# Side-chain changes in a minibinder against a bacterial thioredoxin domain-containing protein

The surface covered by the binder was made up mainly of loops and helices, with aromatic rings set among polar and charged side chains. It belonged to a thioredoxin domain-containing protein from the candidate phyla of Bacteria, and the sequence used may represent a single domain. All structures and binding effects described here were computed predictions, not measurements.

Target sequence: MITIGDKASDFALQGYVGDEIKTFKLQNYKNKWVVLFFYPTDFSDLCSTEIAALTDAREEIKKTGAELFAISVDSIHSHRAWAKELGDLYFPLLSDFHKRTAHQYGVLNEEAGNANRATFVVDPEGTIRWINISSSGTGRSIMELLRSLSALQTNRSCPANWRPGEATL

Starting design, 63 residues: DIYELADIISDIVYEGLKEFFKSKGKDVSEREISILLNKILDEIMKVIRKVEKSKEYKEIYDN

In silico complex, binder last:
Amino acid sequence: MITIGDKASDFALQGYVGDEIKTFKLQNYKNKWVVLFFYPTDFSDLCSTEIAALTDAREEIKKTGAELFAISVDSIHSHRAWAKELGDLYFPLLSDFHKRTAHQYGVLNEEAGNANRATFVVDPEGTIRWINISSSGTGRSIMELLRSLSALQTNRSCPANWRPGEATL
Amino acid sequence: DIYELADIISDIVYEGLKEFFKSKGKDVSEREISILLNKILDEIMKVIRKVEKSKEYKEIYDN
């Protein structure tokens, strides 16, 4: 099972962003921090709150320089329809309707047939540095994602409850 | 590979759903079509994975 310290499995998925459908390959984002944001389903009220939170954090995510991909098992046609309902998204919705990527990352919920709420942070060398997975109906804290990503980017020891701008060890 | 076939099938089912409801005089939104498409694809992917492993598919694809 893929975990911290492993190389992130490559993928080639159709994605929707900017009124366009195109293929996204993880290997094309080497030398960048990458956030892979798996979520269960399009058109879900809870997933919508998470996408809205990612949208609200646009400037903070941009400051990290990280690429953001939201991934679910829904079709690319579903992503396009959902994105239009949500408004313009600055990040792609990737279609893993084959379920191969969710399976490779160990986040496929076999019972429900969709992805768990799982977030992976991949560093510029392609190494998984941070994982957050929930089996509950609790929407994720984007503030914690940003805090953790920022801490990883210092490449130093960050104490408990560290916030960006505070001293490192 | 079989995932390229799955992509083709996904597009065919999407267009087929739109044409079917149009032929029945039903005005369906892109959201409604997509919800049905997702349900259909969930089952189709199970079948497609079985087809990939079949003797018949391997004989065609490997030659």
């Amino acid at each position: 099972m893929i975990t911290i310290g492993d190389k992130a499995s490559d993928f080639a998925l159709q994605g929707y962003v900017g009124d366009e459908i195109k293929t996204f390959k993880l290997q094309n984002y080497k030398n960048k921090w990458v956030v892979l944001f798996f979520y269960p389903t399009d058109f879900s009220d809870l997933c919508s709150t998470e996408i809205a939170a990612l949208t609200d954090a646009r400037e903070e995510i941009k400051k990290t320089g990280a690429e953001l991909f939201a991934i679910s098992v829904d079709s690319i046609h579903s992503h396009r329809a959902w994105a239009k309902e949500l408004g313009d998204l600055y990040f792609p919705l990737l279609s893993d309707f084959h379920k191969r990527t969710a399976h490779q990352y160990g986040v496929l919920n076999e019972e429900a047939g969709n992805a768990n709420r799982a977030t992976f942070v991949v560093d510029p060398e392609g190494t998984i540095r941070w994982i957050n997975i929930s089996s509950s109906g609790t929407g994720r804290s984007i503030m914690e994602l940003l805090r953790s990503l920022s801490a990883l980017q210092t490449n130093r020891s960050c104490p408990a409850n560290w916030r960006p701008g505070e001293a490192t060890l | 590979d079989i995932y390229e076939l799955a992509d083709i099938i996904s597009d065919i089912v999407y267009e087929g759903l739109k044409e079917f409801f149009k032929s029945k005089g039903k005005d369906v939104s892109e959201r409604e079509i997509s919800i049905l498409l997702n349900k259909i694809l969930d089952e189709i992917m199970k079948v497609i994975r079985k087809v990939e492993k079949s003797k018949e598919y391997k004989e065609i694809y490997d030659n």

The starting design met this surface with two helices. On the first, Tyr3 lay against the target's His98 and Arg100, while Ala6 and Ser10 touched its Phe97. On the second, Arg31 and Asp42 formed salt bridges with the target's Glu85 and Lys99, respectively, and Asn38 hydrogen-bonded to its Asp74, Ser75 and Ser78. Each round modified the best design so far and was compared with it.

## Round 1. Tyr3→Lys/Ile35→Met

The first round concerned Tyr3→Lys/Ile35→Met, and predicted binding worsened. Lys3 still touched the target's His98 and hydrogen-bonded to its Ala12 backbone, but placed a positive charge near Arg100, where the tyrosine ring had packed. Met35, like isoleucine, rested on the target's Phe43. Charge repulsion was a plausible cause, although the changes were not separated. Neither was kept.

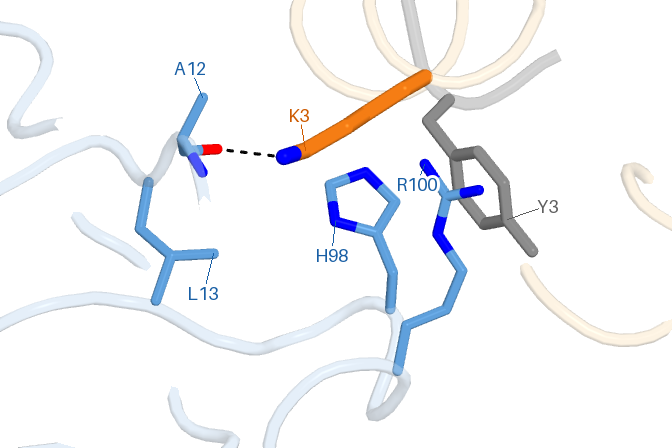
Tyr3→Lys beside Ala12, His98 and Arg100, with the old side chain in gray, the new one in orange and target residues in blue. Dashes in these pictures mark polar contacts in a single prediction; the discussion ignores those that don't recur across predictions.

## Round 2. Arg31→Lys/Leu37→Phe

With Arg31→Lys/Leu37→Phe, binding was predicted to be comparable. Lys31 preserved the salt bridge to the target's Glu85 and the packing on Phe43, and Phe37 covered Ser75 and His77 as leucine had. Peripheral contacts shifted, including loss of the hydrogen bond from the binder's Asp11 to His77. The starting design was retained.

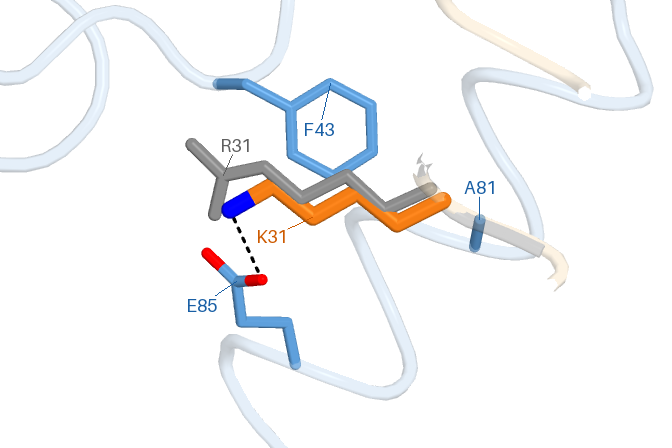
Arg31→Lys with the target's Phe43, Ala81 and Glu85.

## Round 3. Ser10→Glu/Ser34→Thr

Computed affinity following Ser10→Glu/Ser34→Thr turned out higher. Ser10 had touched only the target's Phe97, whereas the longer glutamate also packed on His77 and hydrogen-bonded to Ser75 and the Ile76 backbone. The binder's Asn38 gave up its bond to the Ser75 side chain. Thr34 lay against His77 and Ser78, without serine's Phe43 contact or its bond to the His77 backbone. The reach of Glu10 offered a likely explanation, though neither change was isolated. Both were carried forward.

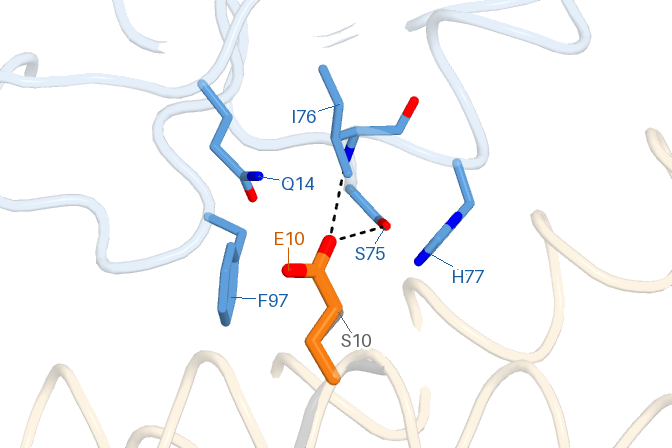
Ser10→Glu with the target's Ser75, Ile76, His77 and Phe97.

## Round 4. Ile12→Glu

The next change was Ile12→Glu, and predicted binding improved. Neither residue at this first-helix position made steady contact with the target, so the interface did not explain the gain. An effect on the binder's own surface or charge was possible. Glu12 joined the best design so far.

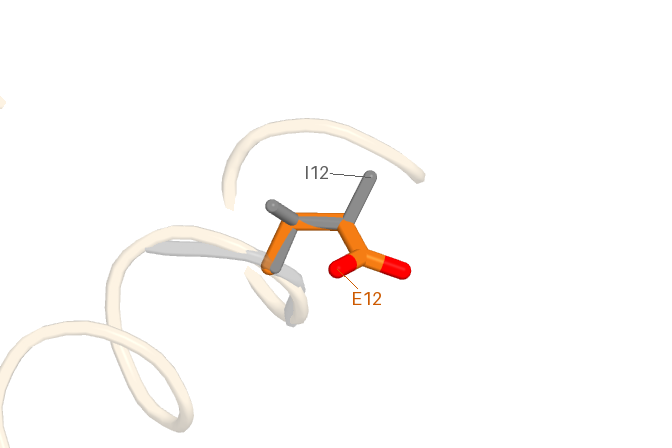
Ile12→Glu, with no target residue close enough to be drawn.

## Round 5. Tyr3→Val

Once Tyr3→Val was made, binding was expected to be much poorer. Valine still touched the target's His98 but no longer reached Arg100, and Ser75 exchanged its hydrogen bond with the binder's Glu10 for one with Asn38. Together with the lysine variant, this suggested that a broad, uncharged ring suited the space alongside histidine and arginine. Tyr3 was retained.

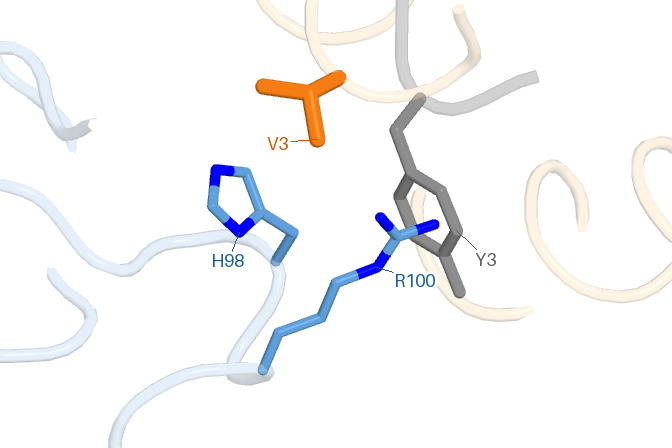
Tyr3→Val with the target's His98 and Arg100.

## Round 6. Tyr3→Val/Tyr14→Arg

Predicted affinity following Tyr3→Val/Tyr14→Arg was far lower. The variant could not be placed reliably on the target, leaving its contacts unknown. It lacked both the ring that had covered the target's His98 and Arg100 and the one that had rested on His77. Because Val3 alone was already costly, the effect of Arg14 remained uncertain. The pair was discarded.

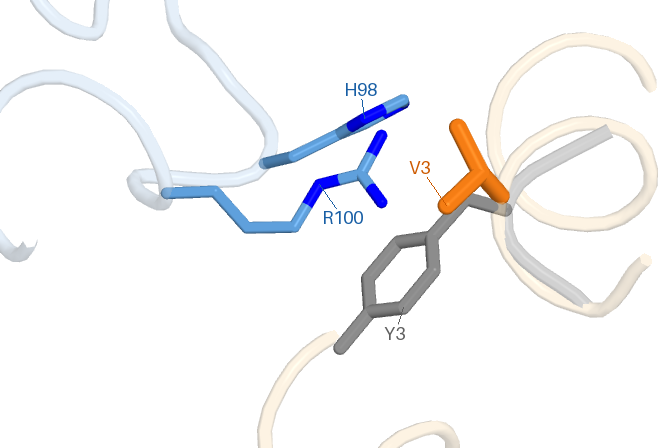
Tyr3→Val, laid onto the earlier design's pose, with the target's His98 and Arg100.

## Round 7. Glu10→Val

This round examined Glu10→Val, under which modelled binding worsened. Valine kept only the contact with the target's Phe97, losing the packing on Ser75 and His77 and the hydrogen bonds to Ser75 and Ile76. The binder's Asn38 regained Ser75, but Leu41 left Phe97. This single change supported the inference that position 10 benefited from a long side chain able to accept hydrogen bonds. Glu10 stayed.

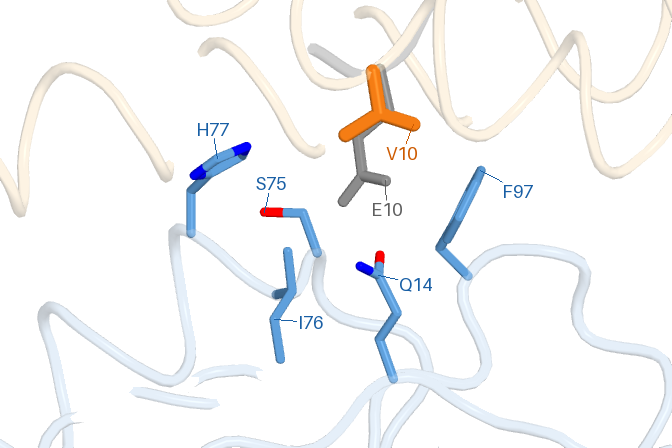
Glu10→Val with the target's Ser75, Ile76, His77 and Phe97.

## Round 8. Arg31→Trp

With Arg31→Trp, binding was predicted to be much weaker, and no dependable arrangement of the complex emerged. Arginine had packed on the target's Phe43 while pairing with Glu85. Tryptophan could not form that salt bridge, and its rigid bulk may also have fitted badly. The earlier tolerance of lysine agreed with either reading. The change was rejected.

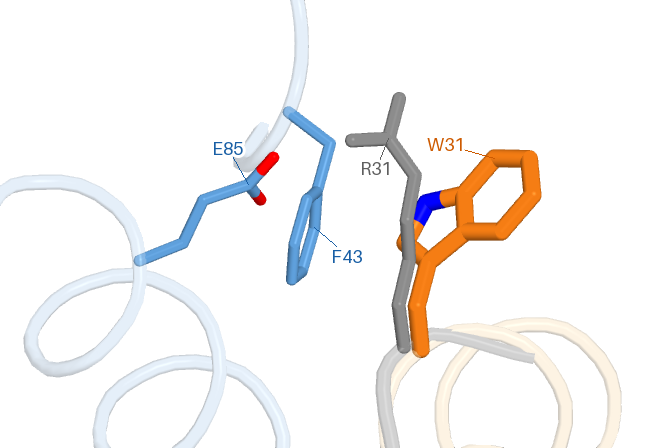
Arg31→Trp with the target's Phe43 and Glu85.

## Round 9. Arg31→Met/Thr34→Val

Computed affinity after Arg31→Met/Thr34→Val fell steeply, and the binder's position was again uncertain. Methionine offered a flexible chain but no charge for the target's Glu85, while valine removed a hydroxyl group beside His77 and Ser78. Loss of the salt bridge was the natural suspect, but this round could not apportion the effect. Neither change was adopted.

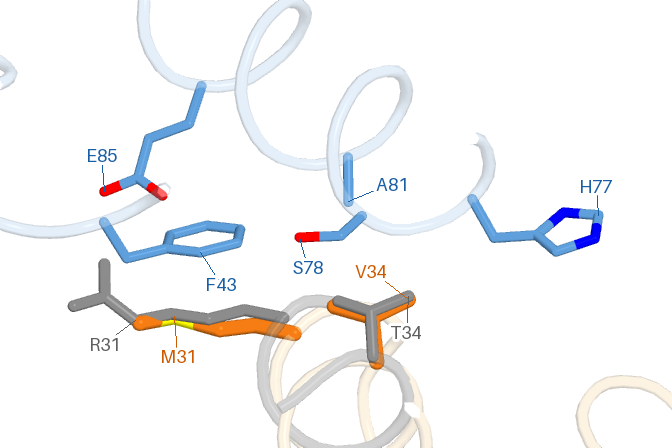
Arg31→Met/Thr34→Val with the target's Phe43, His77, Ser78 and Glu85.

## Round 10. Asp7→Leu/Glu10→Thr

For Asp7→Leu/Glu10→Thr, the prediction was that binding worsened. Leu7 packed on the target's Phe97 in place of aspartate's hydrogen bond to His98. Thr10 only grazed Ser75 and His77, suggesting that a short polar residue could not replace glutamate's reach. Since both changes removed hydrogen bonds, either could have contributed. The best design so far was unchanged.

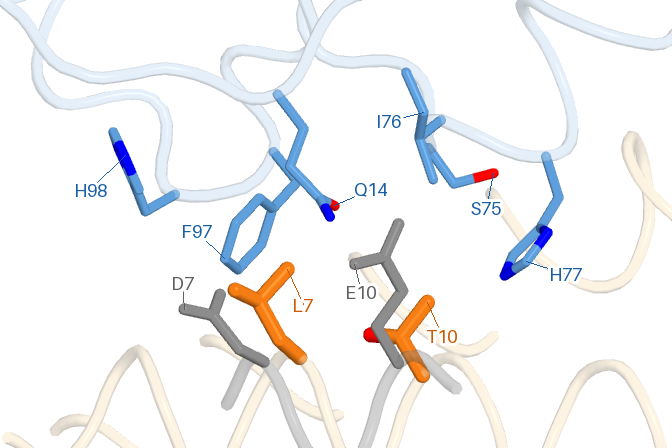
Asp7→Leu/Glu10→Thr with the target's Ser75, His77, Phe97 and His98.

## Round 11. Leu41→Tyr

When Leu41→Tyr was introduced, binding was expected to be far poorer. Leucine had packed from the second helix onto the target's Phe97, a ring also contacted by the binder's Ala6, Glu10 and Met45. The variant yielded no trustworthy complex, so crowding by the larger, hydroxyl-bearing tyrosine remained only an inference. Leu41 was kept.

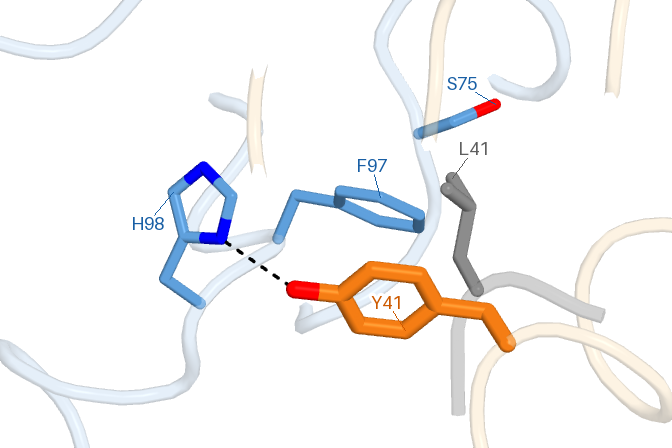
Leu41→Tyr with the target's Ser75, Phe97 and His98.

## Round 12. Tyr3→Gly/Glu30→Gln

Predicted affinity following Tyr3→Gly/Glu30→Gln turned out much lower, with no well-defined placement on the target. Glycine removed the side chain that had covered the target's His98 and Arg100, and it tends to destabilize helices. Glu30 had merely brushed Ala81. Earlier results made position 3 the likelier cause, without excluding Gln30. Both changes were dropped.

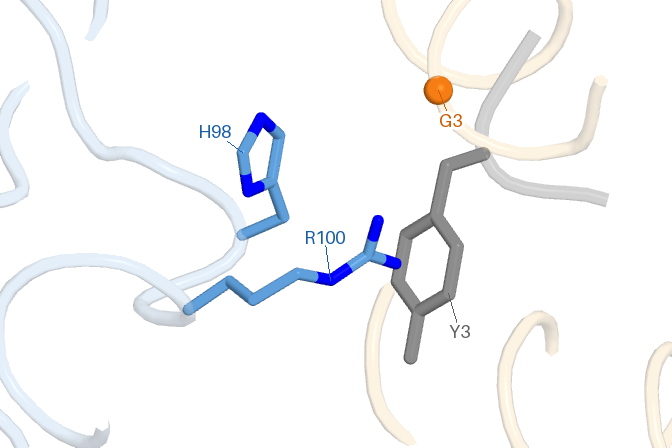
Tyr3→Gly with the target's His98 and Arg100.

## Round 13. Glu43→Lys/Arg49→His

The changes considered next were Glu43→Lys/Arg49→His, and computed binding improved. The binder's position 43 had no lasting target contact before or after, and His49 hydrogen-bonded to the target's His98 backbone just as arginine had. The contacts therefore did not account for the gain. Less positive charge near the target's Lys99 may have helped, but neither change was tested alone. Both were carried forward.

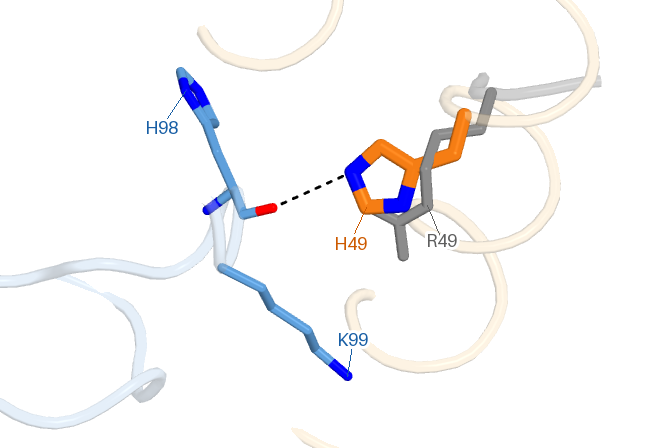
Arg49→His with the target's His98 and Lys99.

## Round 14. Arg31→Lys/Thr34→Val

With Arg31→Lys/Thr34→Val, predicted binding was about the same. Lys31 maintained the salt bridge with the target's Glu85. Val34 kept the contacts with His77 and Ser78 and picked up Phe43, which the binder's Ile35 released. Valine was thus tolerated alongside lysine, pointing to the uncharged Met31 as the probable difficulty in round 9. The pair was not retained.

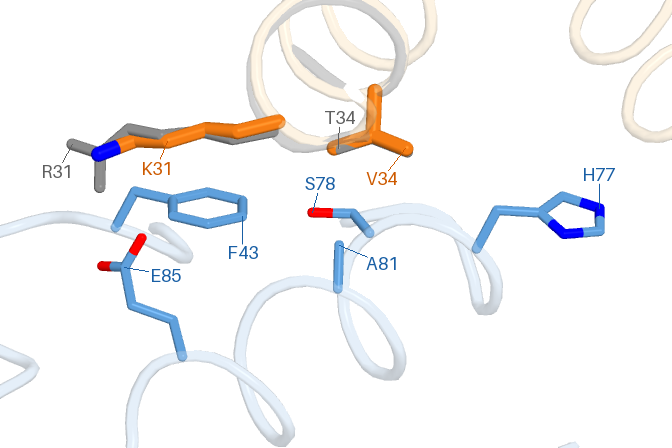
Arg31→Lys/Thr34→Val with the target's Phe43, His77, Ser78 and Glu85.

## Round 15. Asp1→Tyr/Thr34→Met

Modelled affinity following Asp1→Tyr/Thr34→Met was far lower. Tyr1, at the binder's N-terminus, hydrogen-bonded to the target's Arg100, which aspartate had scarcely reached. Met34 extended beyond His77 and Ser78 to Phe43 and Ala81, but the binder's Ile35 lost Phe43 and Leu37 lost His77. Methionine may have displaced its neighbours, although removing a negative charge near Arg100 could also have mattered. The variant was set aside.

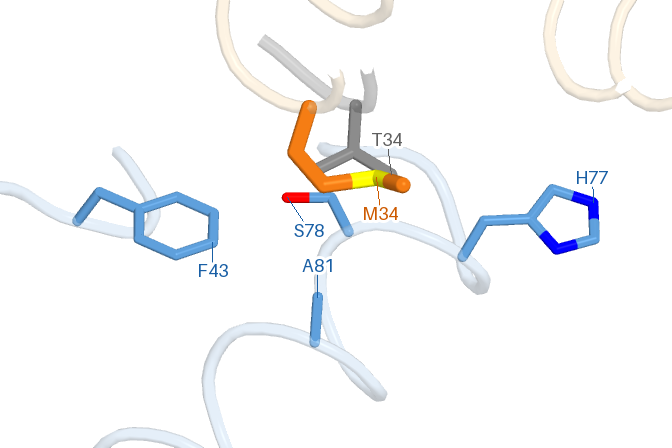
Thr34→Met with the target's Phe43, His77, Ser78 and Ala81.

## Round 16. Glu30→Arg/Met45→Leu

For Glu30→Arg/Met45→Leu, predicted binding worsened greatly, and the complex could not be modelled with confidence. Met45 had lain across the target's Phe97 and His98, which shorter, branched leucine might have spanned less well. Arg30 reversed a charge at the interface rim near Ala81. Their effects could not be separated, and neither was kept.

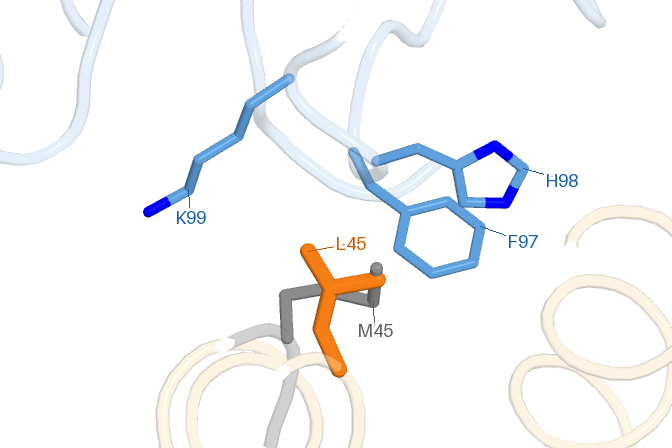
Met45→Leu with the target's Phe97, His98 and Lys99.

## The resulting design and the preferences of the target

The best design overall came from round 13 and carried Ser10→Glu/Ile12→Glu/Ser34→Thr/Glu43→Lys/Arg49→His. It was predicted to bind far better than the starting design, through a confidently modelled interface.

Final sequence: DIYELADIIEDEVYEGLKEFFKSKGKDVSEREITILLNKILDKIMKVIHKVEKSKEYKEIYDN

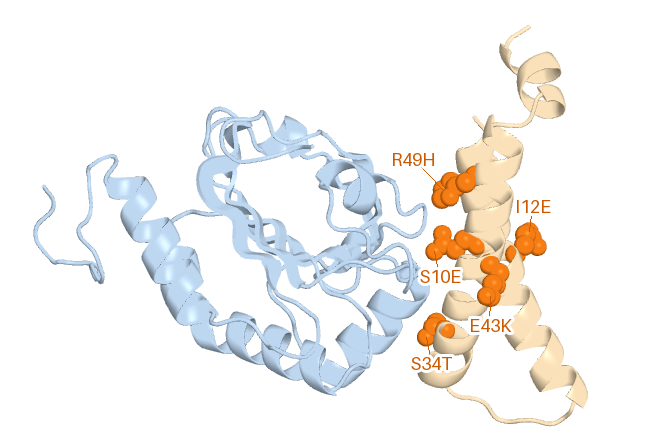
The whole final complex, with the target in pale blue, the binder in pale orange and side chains differing from the start as orange spheres.

On the binder's first helix, the predictions favored tyrosine at position 3, against the target's His98 and Arg100, and glutamate at position 10, reaching Ser75 and the Ile76 backbone. On the second, they favored arginine or lysine at position 31 for the target's Glu85, a compact threonine or valine at 34, and leucine at 41 against Phe97. Met45 and Asp7 were retained on weaker evidence, having been replaced only in paired changes. The binder's Asn38 and Asp42 supplied polar contacts but were never varied, while Glu12 and the Lys43/His49 pair helped for reasons the contacts left unexplained.

The predictions argued against small or positively charged residues at position 3, short ones at 10, uncharged ones at 31 and tyrosine at 41, and more tentatively against a long side chain at 34. Overall, they favored close-fitting side chains around the target's aromatic rings, with polar groups long enough to reach their partners.